Designing a nanobody against a RAP domain-containing protein

The starting design is a 123-residue nanobody (VHH), modelled with all three CDR loops and part of its framework against a RAP domain-containing protein from Emiliania huxleyi. Every structure and every effect on binding here is computed, not measured.

Target: MVATIAQPSGLQRSVADALAAVRSGFEEEHLEPRTGYSLDLALPSSRIAVEVDGPSHFLLPGGLGVRRPNGPTLLKRCLLAAAGWRVISVPFYEWDGFATAKERQTYLQGLLG

Starting nanobody: QVQLVETGGGLVQAGGSLRLSCVASGGNFSIIIMGWFRQAPGKERDFVAGIKWSTGKEYYQDSVKGRFTISRDNAKNTVYLQMNSLKPEDTAVYYCKALLRDLLNPDLKYDVWGRGTLVTVSS

Residues are numbered sequentially along each chain, not by an antibody scheme. The binder's CDR2 faces an acidic strand of the target: K52 and K57 form salt bridges with target E27, and Y59 hydrogen-bonds to it. In CDR1, I32 rests on target E29 and I33 on target L31 and S38. Framework residues F37 and F47 cover target G36. From CDR3, D107 hydrogen-bonds to the backbone of target G10 and L11 in a helix, while K109 reaches target Q12, E29 and D40.

Each mutant is compared with the baseline, the best design up to that point.

1. Q: Do L99N, P106Y, D107S and L108I together make the nanobody a weaker binder?

A: Yes, it is predicted to be weaker, and the baseline stays. In the binder's CDR3, L99 and P106 only graze the target and L108 has no steady contact, but D107 bonds to the backbone of target G10 and L11. Serine may hold that backbone less well, though the mutant has no reliable pose and no single change can be blamed.

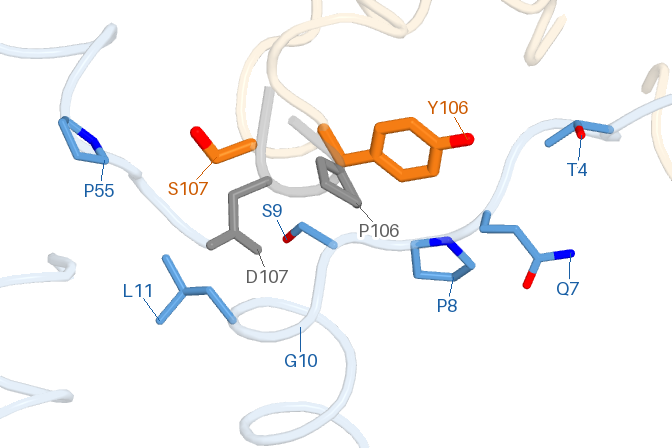
Binder changes D107S and P106Y near target Q7 to L11, with old side chains gray, new ones orange and target residues blue. Dashes in these pictures mark polar contacts in a single prediction; some don't hold up in repeat predictions, and the text doesn't count them.

2. Q: Should I prioritize the mutant with N28S, D102S, P106R and K109Y?

A: No, predicted binding falls sharply. Binder N28 and D102 make no steady contact, and P106 just brushes target S9. Tyrosine cannot replace K109's salt bridges to target E29 and D40, a plausible cause, but four changes and an uncertain pose leave that open.

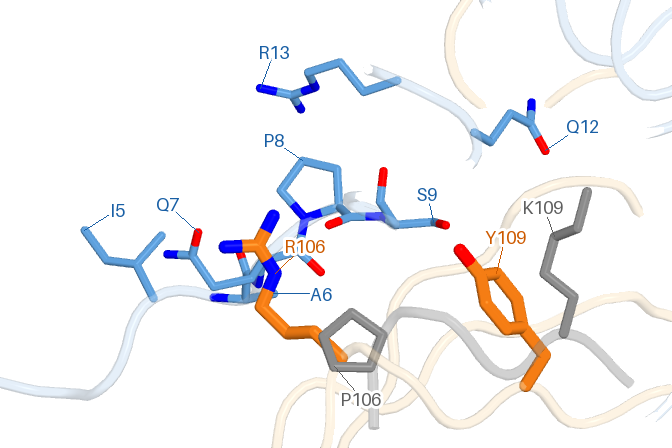
Binder changes K109Y and P106R, overlaid on the baseline pose, near target Q7, P8, S9 and Q12.

3. Q: What does K52Y do to affinity for the target?

A: It greatly lowers predicted affinity. Binder K52 pairs with target E27, bonds to the E28 backbone and lies against E29. With tyrosine, no dependable pose emerges. A bulky ring may fit poorly against this polar strand.

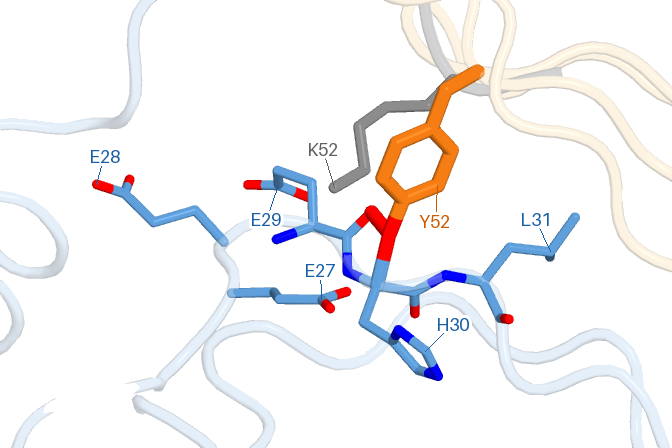
Binder change K52Y beside target E27, E28 and E29.

4. Q: Does combining I32N, K57P, Y59H and P106I weaken binding?

A: Yes, by a large predicted margin, and the binder cannot be placed with confidence. The changes disturb binder I32's contact with target E29, K57's salt bridge to E27, and Y59's hold on E27 and L31. Proline could also distort CDR2, but these effects cannot be separated.

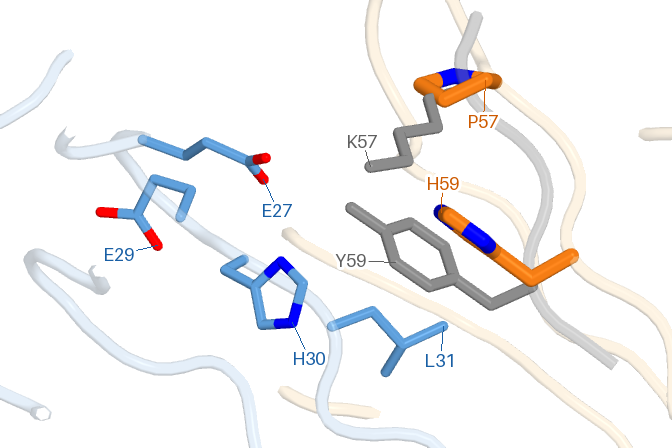
Binder changes Y59H and K57P near target E27, H30 and L31.

5. Q: Is the mutant with G50A, L103Y, D107R and K109T one to prioritize?

A: No, expected binding drops steeply and the pose is unresolved. Binder G50 skims target L31, and L103 has no steady contact. D107R reverses a charge beside the target helix, while K109T removes the charge that pairs with target E29 and D40. Several of these changes could contribute.

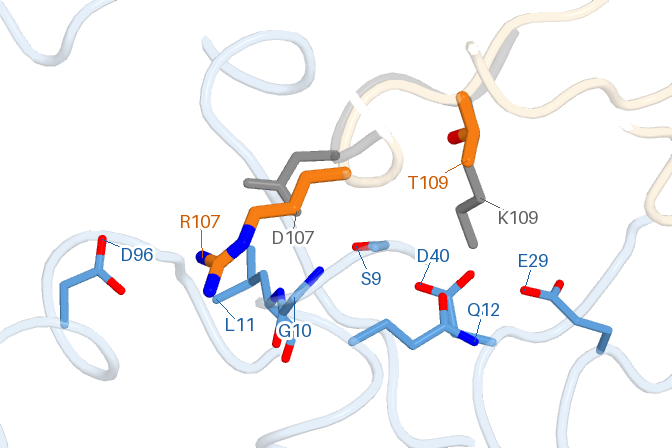
Binder changes D107R and K109T, overlaid on the baseline pose, near target G10, L11, Q12, E29 and D40.

6. Q: What does G50A alone do to affinity?

A: Predicted affinity falls a long way, with no trustworthy pose. Binder G50 in CDR2 lies close to target L31, so there may be no room for even a methyl group. This change could be enough to account for mutant 5.

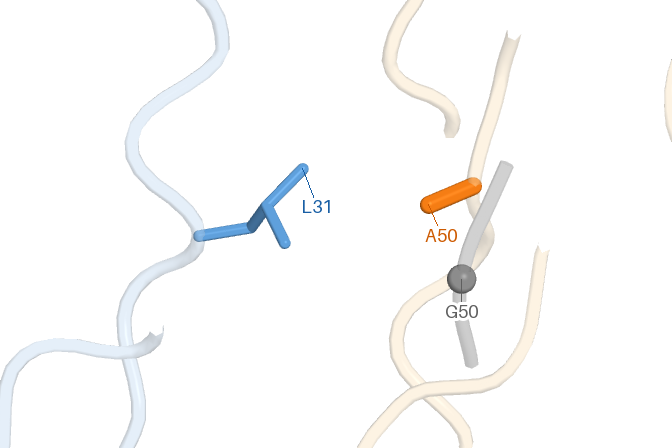
Binder change G50A next to target L31.

7. Q: Do I32D, I33L, G50M and L103F make a weaker binder?

A: Yes, a much weaker one in the prediction, again without a settled pose. Binder I32D puts an acid beside target E29, I33L reshapes the contact with target L31 and S38, and G50M adds bulk where alanine already fares badly. The changes are not tested apart.

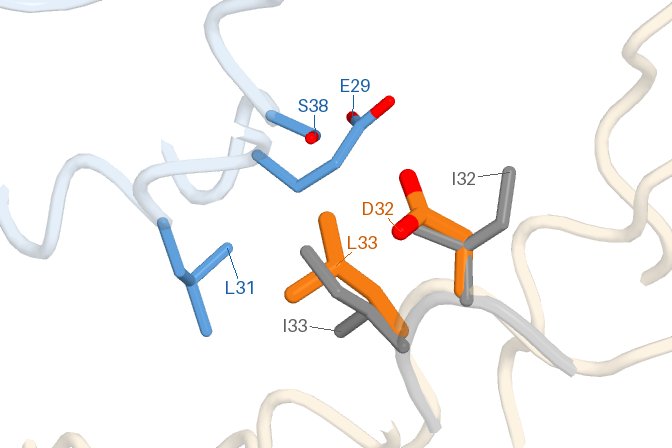
Binder changes I33L and I32D, overlaid on the baseline pose, near target E29, L31 and S38.

8. Q: Should I prioritize N28D?

A: There is no particular reason to, as predicted binding is about the same. Neither asparagine nor aspartate at this CDR1 position touches the target steadily. The starting design remains the baseline.

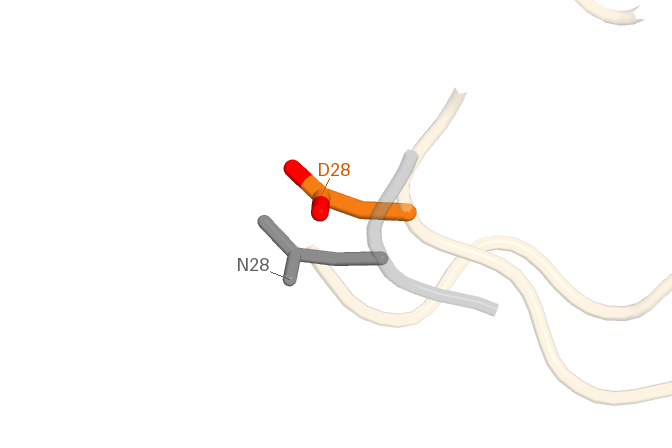
Binder change N28D, with no target residue close enough to draw.

9. Q: What does K109R do to affinity?

A: It lowers computed affinity sharply and leaves the pose uncertain. Binder K109 hydrogen-bonds to target Q12 and bridges E29 and D40. Arginine keeps the charge, so the likely problem is how its larger, flat tip fits among those partners.

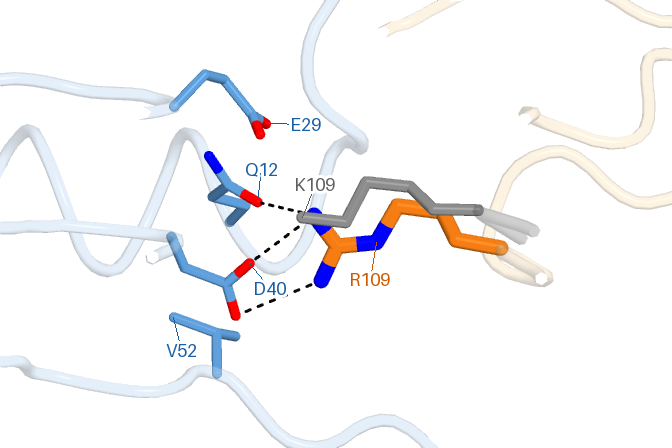
Binder change K109R among target Q12, E29 and D40.

10. Q: Do K97N, R101S, L103F and D107W weaken the binder?

A: Yes, predicted binding is far weaker, with no convincing pose. In CDR3, K97 only grazes target G36 and L103 has no steady partner. R101S shortens a side chain resting on target P8, and D107W replaces the acid at the helix with a large ring. Either could matter, but neither is isolated.

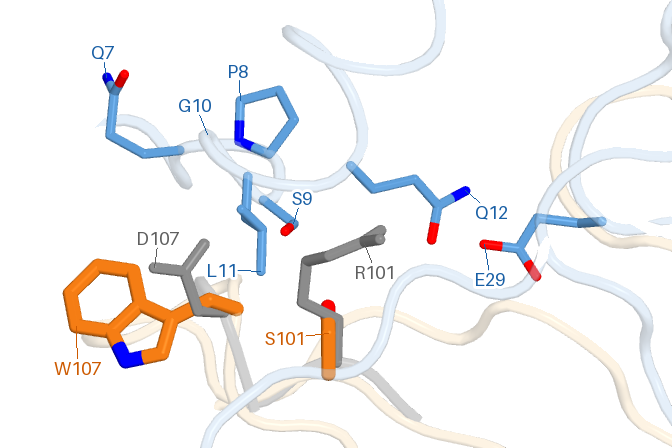
Binder changes D107W and R101S, overlaid on the baseline pose, near target P8, G10 and L11.

11. Q: Should I prioritize I33S?

A: Yes, predicted binding rises greatly, and this mutant becomes the baseline. Binder S33 keeps the contact with target L31 but loses S38. Its neighbours adjust: Y59 gains target H30, K52 shifts its packing from E29 to E27, and F47 leaves L31. The smaller residue may let CDR2 settle better along the strand.

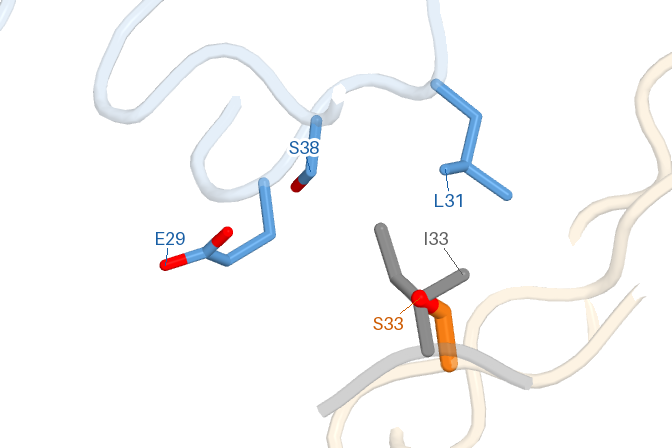
Binder change I33S near target E29, L31 and S38.

12. Q: What does P106L do to affinity?

A: Nothing meaningful; predicted affinity holds steady and the change is not kept. Binder P106 brushes target Q7, and leucine brushes Q7 and S9. Such light contact with the target loop seems to add little.

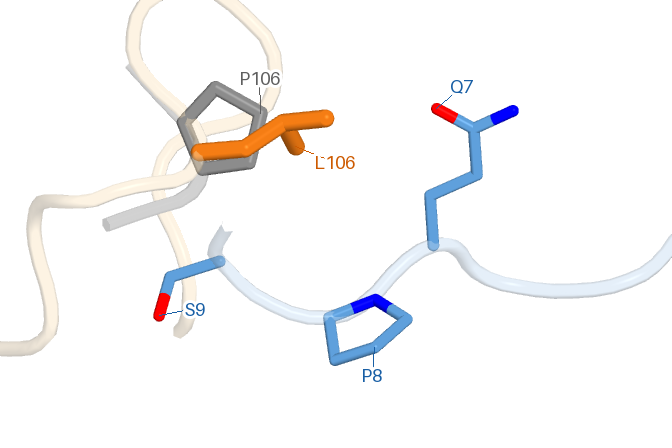
Binder change P106L beside target Q7, P8 and S9.

13. Q: Do N28S, S33I, L99N and K109R make a weaker binder?

A: Yes, far weaker by prediction, and the pose shifts. Binder S28 stays clear of the target, I33 regains target S38, and N99 bonds to the G36 backbone. R109 keeps target Q12 and D40 and adds H57 and V52, while binder R101 takes over E29. Despite the new bonds, the mutant undoes I33S and includes K109R, either of which may explain the loss.

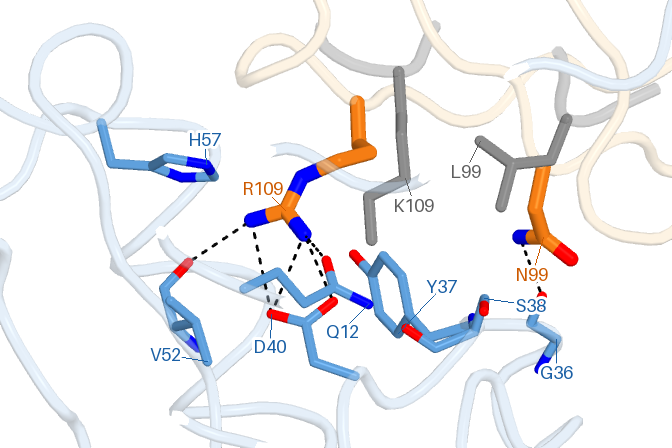
Binder changes K109R and L99N near target Q12, G36, S38, D40, V52 and H57.

14. Q: Should I prioritize the mutant with K52N, L104Y, P106L and D107E?

A: Yes, predicted binding rises, and all four changes enter the baseline. Binder N52 gives up lysine's bonds to target E27 and E28 for a hydrogen bond to the E29 backbone, so a salt bridge here appears dispensable. Y104 has no steady contact, and L106 rests on target Q7. E107 bonds to target S9 and to the G10 and L11 backbone, which D107 only grazes in the outgoing baseline. No one change can claim the gain.

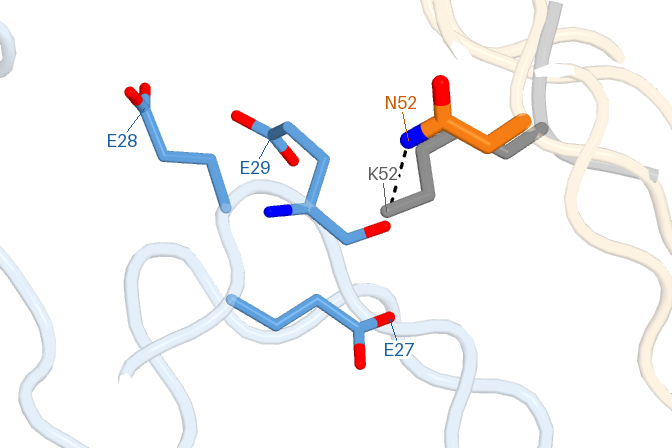
Binder change K52N beside target E27, E28 and E29.

15. Q: What does I51D do to affinity?

A: It lowers modelled affinity greatly. Both residues only skim target L31, and binder N52 even gains a bond to the target E28 backbone, so the contacts do not explain the loss. This position usually faces the nanobody's core, where a charge could unsettle CDR2.

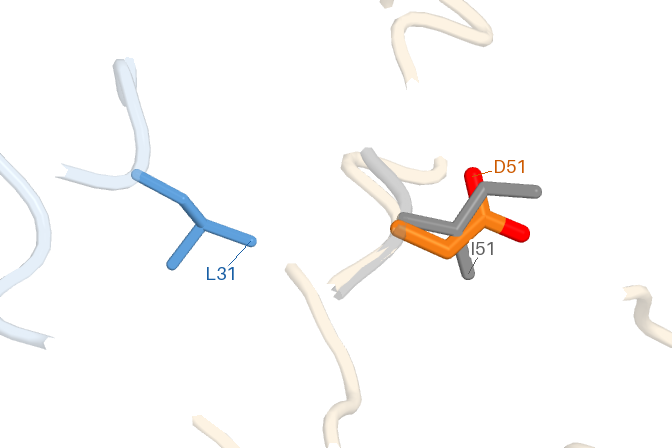
Binder change I51D near target L31.

16. Q: Does S33I alone make a weaker binder?

A: Yes, much weaker in the prediction. Binder I33 touches target L31 as serine does, F47 returns to L31, and R101 gains target Q7 and a salt bridge to E29. The added contacts do not translate into a gain. Together with mutant 11, this supports serine over isoleucine in two different backgrounds.

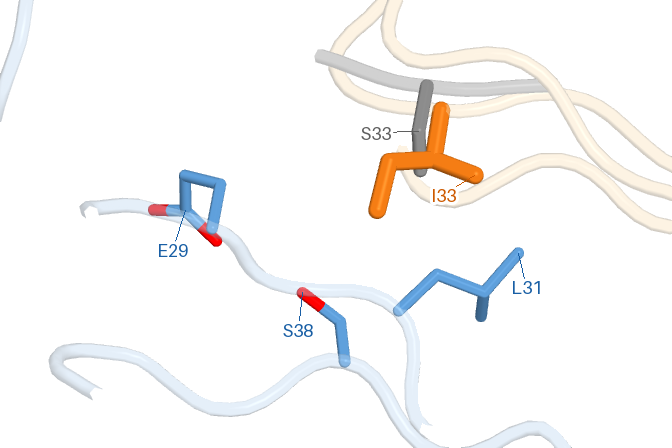
Binder change S33I near target E29, L31 and S38.

17. Q: Should I prioritize E107D?

A: Not especially; expected binding is essentially unchanged, so E107 stays. Aspartate loses the hydrogen bonds to target S9, G10 and L11 and only grazes the helix. Those bonds therefore seem an unlikely main source of mutant 14's gain.

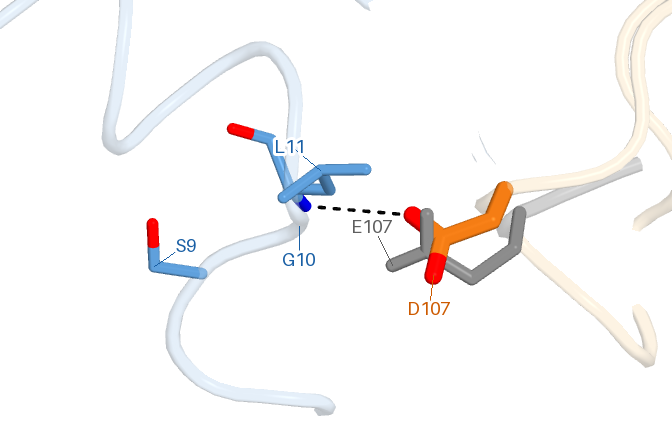
Binder change E107D beside target S9, G10 and L11.

18. Q: What does S30T do to affinity?

A: Nothing of note in the prediction, and the baseline stands. Binder S30 in CDR1 has no steady contact, and threonine only just reaches target I5 and Q7, apparently too lightly to matter.

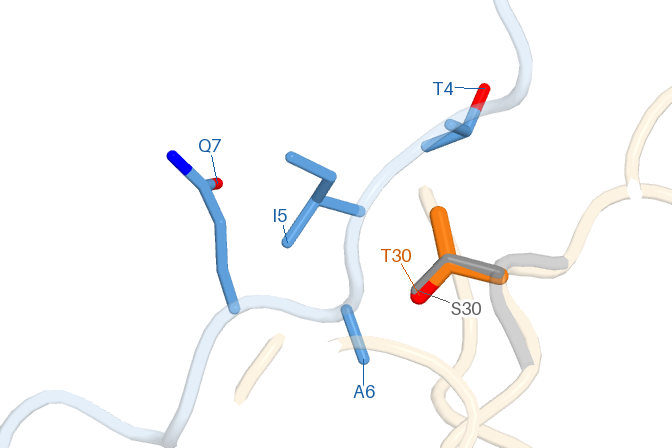
Binder change S30T near target I5 and Q7.

The best design is mutant 14, carrying I33S, K52N, L104Y, P106L and D107E. It is predicted to bind far better than the start, with moderate confidence in the modelled interface.

Final nanobody: QVQLVETGGGLVQAGGSLRLSCVASGGNFSIISMGWFRQAPGKERDFVAGINWSTGKEYYQDSVKGRFTISRDNAKNTVYLQMNSLKPEDTAVYYCKALLRDLYNLELKYDVWGRGTLVTVSS

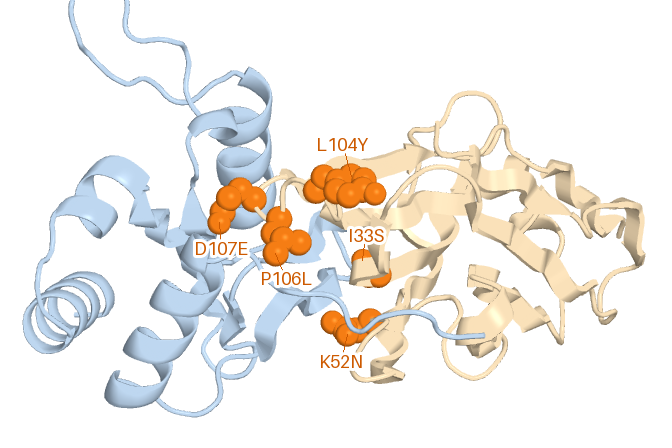
The final complex, with the target pale blue, the binder pale orange and side chains that differ from the start as orange spheres.

What does this target want from a binder? The predictions favor a close fit along its E27 to L31 strand. Near target L31, they prefer small binder residues: serine over isoleucine at 33, the clearest gain, and glycine at 50. Binder K57 and Y59 supply a charge and a hydrogen bond for target E27, compact polar N52 meets the E29 backbone, and I32 rests on E29. Aromatic F37 and F47 cover target G36, with F47 also on P33. Of these six, only position 52 is tested alone.

In CDR3, the predictions favor lysine at 109 for target Q12, E29 and D40. Either acid serves at binder 107 beside the target helix, and the single changes tried at 28, 30 and 106 make little difference. They disfavor added bulk at 50, aspartate at 51, tyrosine at 52 and arginine at 109, and they do not reward extra contacts for their own sake.